The site on this Panacea domain-containing protein, from the Rhizobium/Agrobacterium group, poses a problem of mixed chemistry. Aromatic and aliphatic side chains lie among acids, arginines and loop backbone, so a minibinder must cover the greasy surfaces without stranding the polar groups beside them. The binding outcomes below, like the structures, come from computation rather than measurement.

Target sequence: MSYDPIKAAQVVAKLLRLSEAKALDAVKAVTLVYLCDREFITCWGLPILDENRVSMPHGPINFATYQHINGQVGPVPTGWKKLLSNQANHMVGLTREAADSNLDLLSRAEIETIEAVWGRFGHIDTWDLALWTQQKENIPEWEYPGDLMRPILLATIMEAVGIEDPAEACEAIEDNRRIDALFEEIRGH

Starting binder: MRKLNFKEMLAEAGKFLQKYEDGESVSEEEIKTLKELADQAAEVQVKLHEHVPYLVYYFKIIAPRQ

Predicted structure:
Amino acid sequence: MSYDPIKAAQVVAKLLRLSEAKALDAVKAVTLVYLCDREFITCWGLPILDENRVSMPHGPINFATYQHINGQVGPVPTGWKKLLSNQANHMVGLTREAADSNLDLLSRAEIETIEAVWGRFGHIDTWDLALWTQQKENIPEWEYPGDLMRPILLATIMEAVGIEDPAEACEAIEDNRRIDALFEEIRGH
Amino acid sequence: MRKLNFKEMLAEAGKFLQKYEDGESVSEEEIKTLKELADQAAEVQVKLHEHVPYLVYYFKIIAPRQ
């Protein structure tokens, strides 16, 4: 599976546009990204972002997006910094370019999902949102990790959000990868 | 066609890919179905909508000449 850091930056940029301050606490931003993926799985049967997810002590997160938000990536440019900047006090903010950028990697359904998640959770303070995600009745797939990170499997998320057959749904995502590979072969390499 | 979820989109695409692999032809109604499938996939950004033009070209141009 391949992570697209530009697409991830566009998810965060959309959340920031909705925030009016155009900046968010980094913990809140990454928590909202997890909730966006969770909601898209609920509605459409697949995540927005192709990455691993983990339980952290403060709640569930998208791991590669977490690394980018916190500046924990190598020196090779990924396009992230064209859209997003690290700011004081653990904030992530929009660059000037991102204020007017076309979010062309996000579909209409993905945009609507991000808007829905913002409407439900965007007003909640960082630590209250973190506490909310630690509740079994809210995010049953989260497990307290102690001093380590614990993986959150896609099938476990699917079960938690009510997908009828999570193993079959995960197979559909793998089948899509095979279909993509077949089409690349048909196009002639 | 009715609104499909992701699994249903892939199952429908699989029918056309099987016909491609078996060398079978498709009807005009099946071409319409394939185009409608691409439209639904584009709504959620499933790459299937990017792949369909090659299948339509294959079934309309390549397959009849074989």

Each mutant is made from the baseline, the best design up to that point, and compared with it. Edits always refer to the binder.

## Mutant 1: V44T

V44, on the binder's second helix, rests against target F40 and W44. The threonine mutant ranks worse, and the model cannot place it with confidence. Threonine keeps valine's shape but trades a methyl for a hydroxyl, which probably suits these aromatic neighbors poorly.

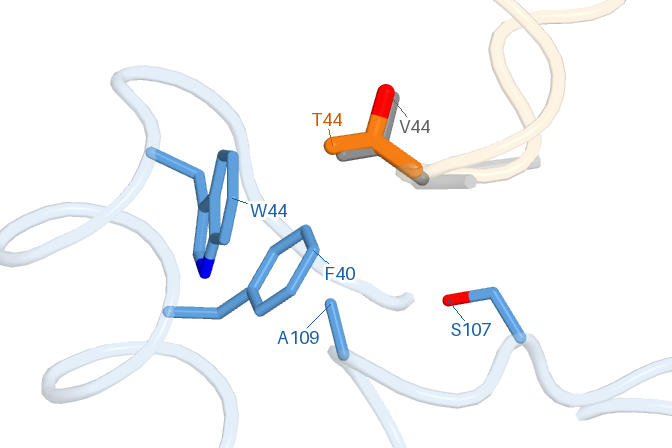
V44T near target F40 and W44, with the old side chain gray, the new one orange and target residues blue. Each close-up shows one of several predicted models, with close polar atoms joined by dashes; the text follows the consensus of the predictions, so the two can differ.

## Mutant 2: Q45Y

Q45, in the loop between the second and third helices, hydrogen-bonds to the backbone of target L105. Tyrosine is predicted to weaken binding. No reliable arrangement emerges, so it is only a guess that the rigid ring cannot stand in for a flexible amide.

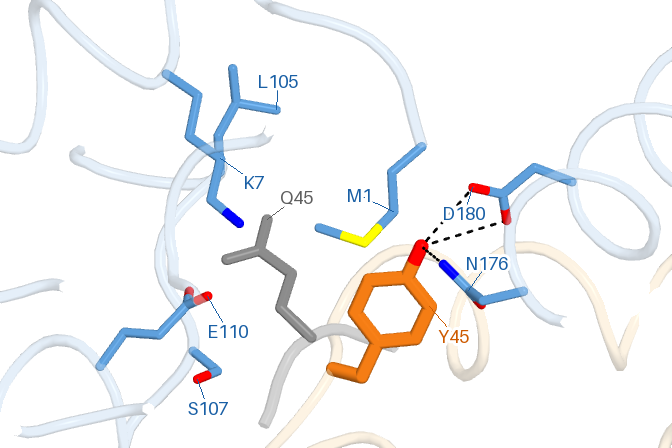
Q45Y with target residues including L105, S107 and N176.

## Mutant 3: F6Y

F6, on the first helix, sits among target L46, A172, I173 and N176. Adding a hydroxyl makes the design underperform in silico. Its placement is uncertain, but this largely nonpolar patch may offer the hydroxyl no good partner.

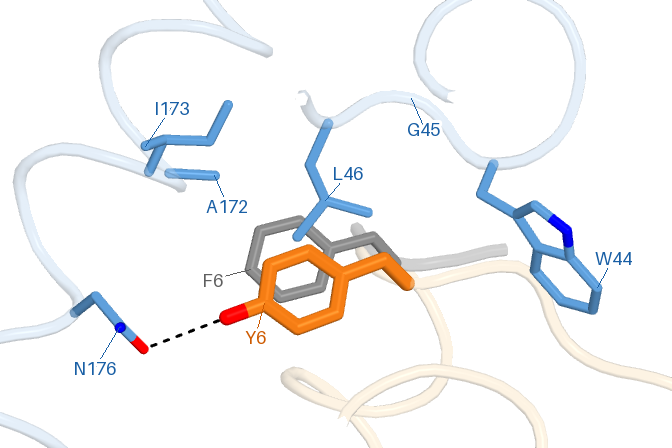
F6Y beside target L46, A172, I173 and N176.

## Mutant 4: L10V

One helical turn along, L10 touches target A172 and N176. The valine mutant ranks far better. V10 keeps N176 and meets D175 in place of A172. The shorter side chain may let the two helices settle together more comfortably, though this small shift in contacts hardly explains so large a gain. L10V enters the baseline.

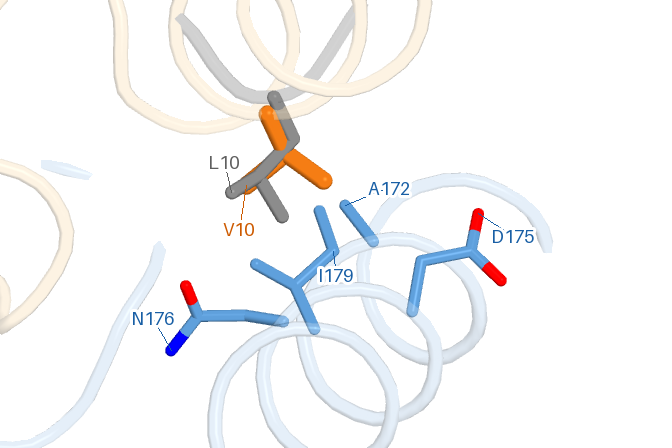
L10V beside target A172, D175, N176 and I179.

## Mutant 5: Q45H/H51N

Q45 bonds to the target's L105 backbone, while H51, on the third helix, lies against target D180 and F183 and hydrogen-bonds to D180. The double mutant scores far below the baseline. H45 only grazes target M1, L46 and S107. N51 keeps the D180 bond and F183 contact and adds a bond to R187, while binder F6 loses target A172. Either edit could be responsible, and neither is kept.

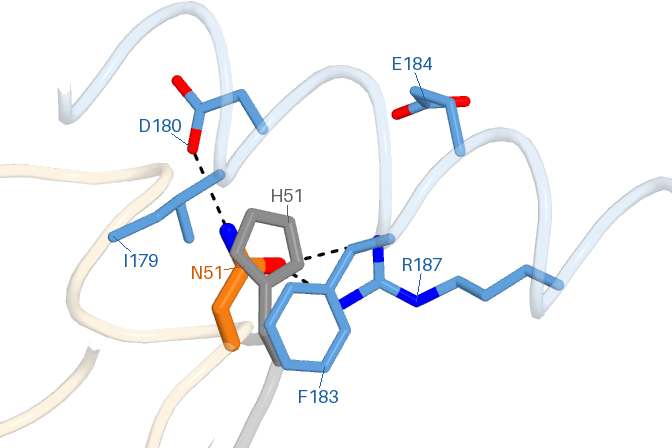
The H51N edit of this pair, near target D180, F183 and R187.

## Mutant 6: H51N

Here only H51 changes, giving up the ring that lies against target D180 and F183. This is expected to be a much weaker binder. N51 again bonds to D180 and R187, but it packs only against F183, and binder Q45 loses its bond to target L105. On this baseline, the extra hydrogen bond apparently cannot offset the lost packing or the rearranged loop. H51N is thus enough for a large drop, leaving the effect of Q45H unresolved.

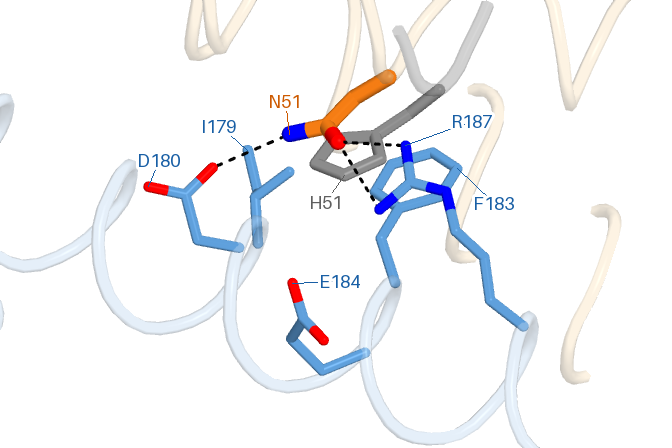
H51N among target I179, D180, F183, E184 and R187.

## Mutant 7: A13I/K47Y

A13, on the first helix, just brushes target I179, and K47, on the third, leans on target D180. Together the edits rank far worse. I13 now packs against I179, while Y47 turns to target M1 and K7 and hydrogen-bonds to target D4. Binder Q45 again loses its L105 bond. Crowding or the removal of a positive charge near D180 might be the cost, but the edits cannot be separated.

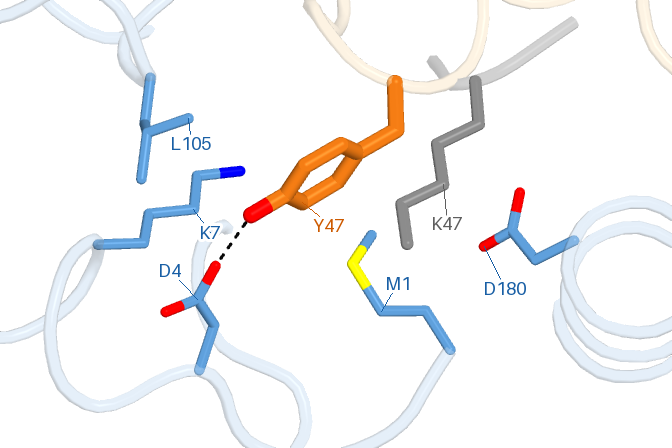
The K47Y edit of this pair, with target M1, D4, K7, L105 and D180.

## Mutant 8: V44Y

Tyrosine replaces the valine that contacts target F40 and W44. The mutant underperforms badly in silico, with no trustworthy bound structure. The ring is probably too large for the space. Taken with V44T, this suggests a position that needs something both compact and nonpolar.

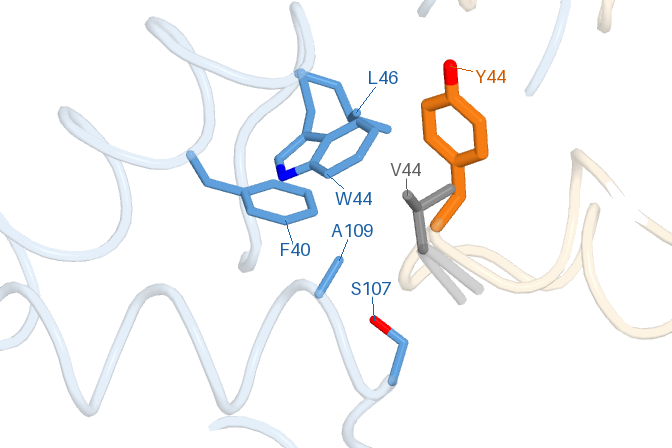
V44Y near target F40, W44 and L46.

## Mutant 9: Y54L

Y54, on the third helix, contacts target I186. With leucine, the design scores below the baseline. L54 reaches target F183, I186 and R187, but binder F6 loses target A172 and binder Q45 its L105 bond. Local contacts do not explain the decline, which may reflect these shifts elsewhere.

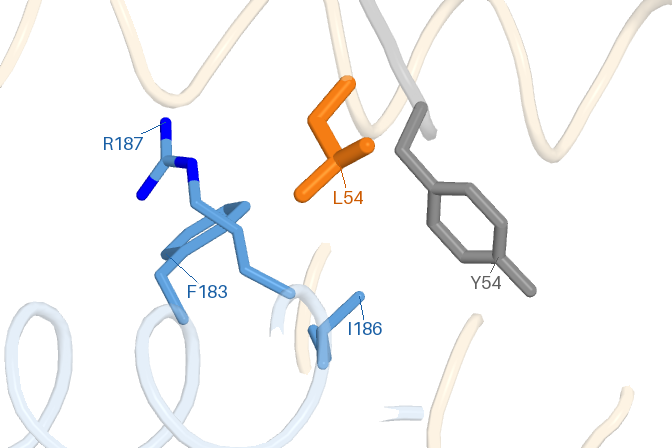
Y54L beside target F183, I186 and R187.

## Mutant 10: E43Y/P53M

E43, on the second helix, uses its backbone to hydrogen-bond with target S107 and A109. P53, in the third helix, has no lasting target contact. The pair outperforms the baseline in silico.

Y43 keeps both backbone bonds, packs against target W44, R108 and A109, and hydrogen-bonds to E112. Nearby, binder V44 loses target F40 but bonds through its backbone to S107, binder Q45 switches from L105 to target N176, and binder V46 meets L105. M53 stays off the target. Tyrosine plausibly suits this mixed surface by offering both a ring and a hydroxyl, while removing proline may steady the helix. The credit cannot be divided, and both edits join L10V in the baseline.

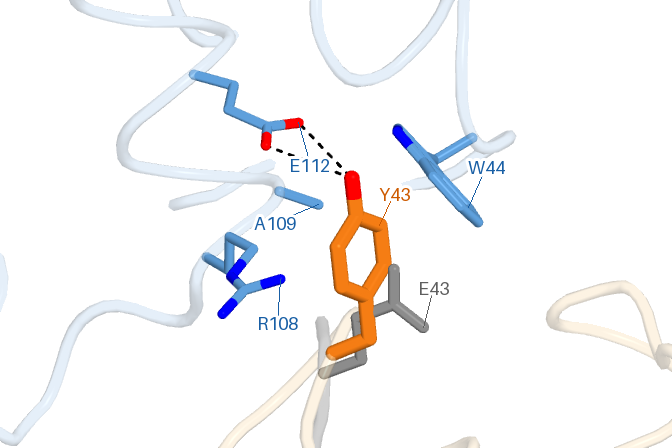
The E43Y edit of this pair, with target W44, R108, A109 and E112.

## Mutant 11: E50D/H51N

E50, on the third helix, has no persistent partner in this baseline. H51 now packs against target I179, D180 and F183 and still bonds to D180. The mutant ranks about level. The D50 backbone bonds to target R187, and N51 bonds to D180 and R187 while retaining F183. Polar gains may balance reduced packing. The baseline stands.

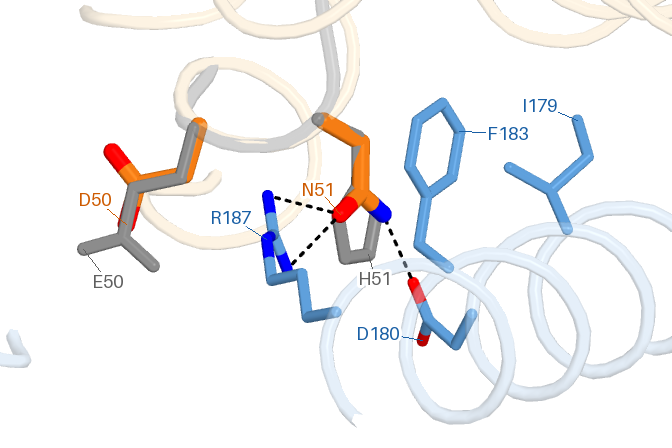
E50D/H51N near target I179, D180, F183 and R187.

## Mutant 12: H51N

The histidine covering target I179, D180 and F183 is replaced alone. Predicted binding is essentially unchanged. N51 bonds to D180 and R187 and touches F183, while binder K47 comes close to the like-charged R187. These are the same N51 contacts that accompanied a large loss in mutant 6, so they cannot explain both results. Perhaps E43Y/P53M makes the interface less dependent on the histidine. H51 stays.

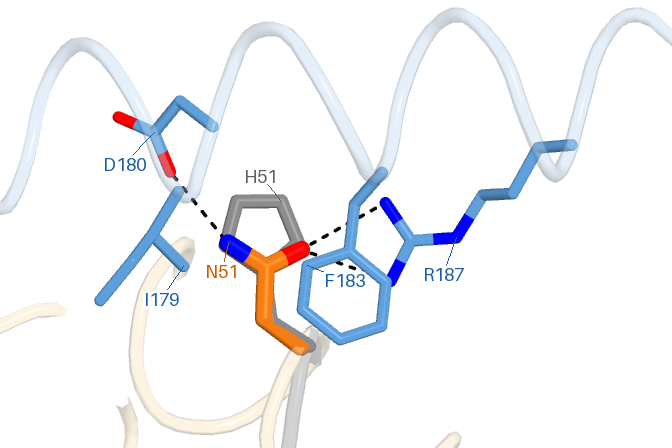
H51N with target I179, D180, F183 and R187.

## Mutant 13: V26A/H51N

V26 lies in a binder loop with no steady hold on the target, and H51 contacts target I179, D180 and F183. The pair scores on a par with the baseline. A26 finds no regular partner either, N51 repeats its contacts, and binder V46 picks up target L106. V26A seems to add little to H51N, and neither is carried forward.

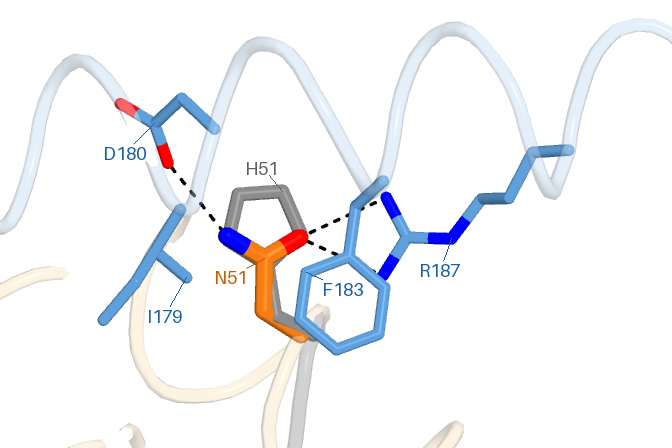
The H51N edit of this pair, near target I179, D180, F183 and R187.

## Mutant 14: Q66L

Q66, the binder's C-terminal residue, makes no stable contact with the target. Leucine ranks neither better nor worse. It also stays clear of the interface, so its hydrophobicity presumably has nothing to act on. Q66 is retained.

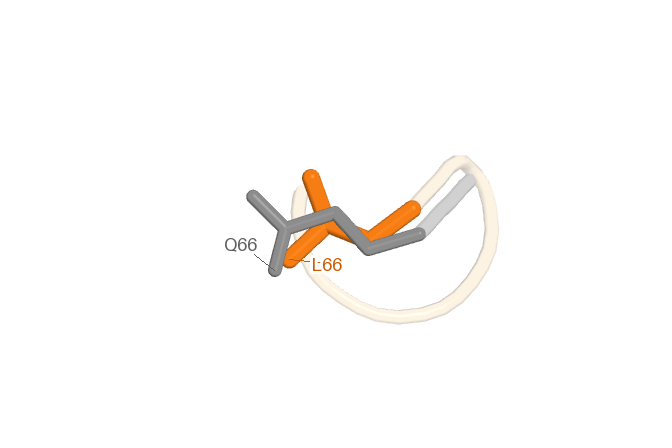
Q66L, with no target residue close enough to draw.

## Mutant 15: V46S/K47Q

At the start of the third helix, V46 packs against target L105 and S107, and K47 only skims target D180 and E184. The edits are predicted to weaken binding. S46 makes just glancing contact with target D104 through S107, Q47 settles against D180, and binder Q45 loses its bond to target N176. Lost nonpolar packing is a plausible cause, but so is lost charge near the acids.

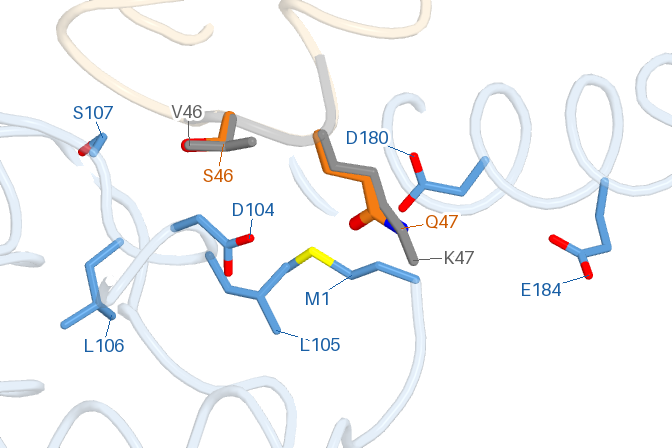
V46S/K47Q with target D104 through S107, D180 and E184.

## Mutant 16: H51N/Y54L

H51 contacts target I179, D180 and F183, and Y54 now covers target F183 and I186. This combination performs much like the baseline in silico. N51 makes its familiar contacts, L54 meets I186 and R187, and binder K47 forms a salt bridge with target E184 while nearing R187. Each edit hurt on the earlier baseline, again suggesting that tolerance here depends on the rest of the interface. Neither is adopted.

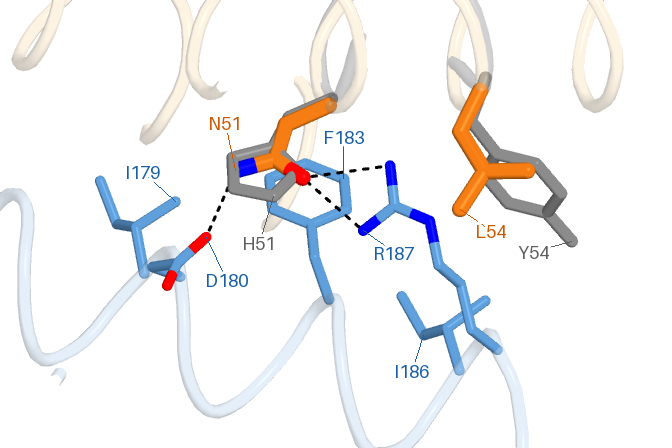
H51N/Y54L with target I179, D180, F183, I186 and R187.

## The resulting design

The overall best is mutant 10, carrying L10V/E43Y/P53M. It ranks far above the starting binder, and its predicted interface is confident.

Final binder: MRKLNFKEMVAEAGKFLQKYEDGESVSEEEIKTLKELADQAAYVQVKLHEHVMYLVYYFKIIAPRQ

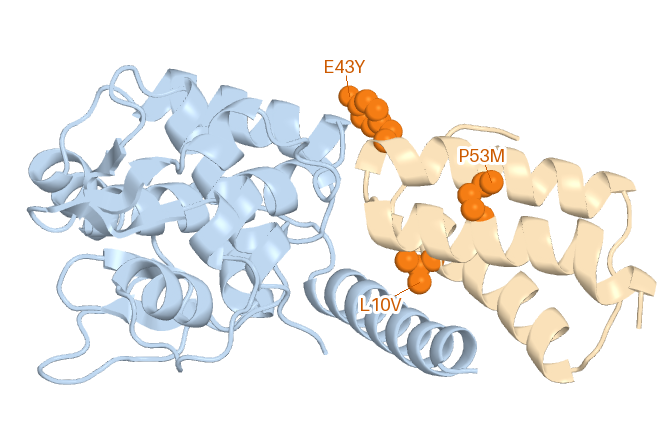
The final complex, with the target pale blue, the binder pale orange and the side chains that differ from the start as orange spheres.

## What this target wants

Along the first helix, the predictions favor phenylalanine over tyrosine at binder position 6, against target L46 and N176, and valine over leucine at 10, against target D175 and N176. Binder K7 pairs with target E168, and binder L17, Y20 and L55 cover the nonpolar strip of target I179, L182, F183 and I186, although these positions were never varied.

Around target W44 and the S107 loop, the models favor a compact, nonpolar valine at binder position 44 and glutamine over tyrosine at 45. Binder Y43 supplies both packing and hydrogen bonds, though its support comes jointly with M53. Binder V46 and K47 are preferred as a pair to serine and glutamine. Binder H51 and Y54 are the safer choices near target D180, F183 and I186, since their replacements at best broke even.

The predictions argue against hydroxyls at binder positions 6 and 44, tyrosine's bulk at 44 and 45, and the A13I/K47Y pair. They also show that added contacts alone need not make a better design.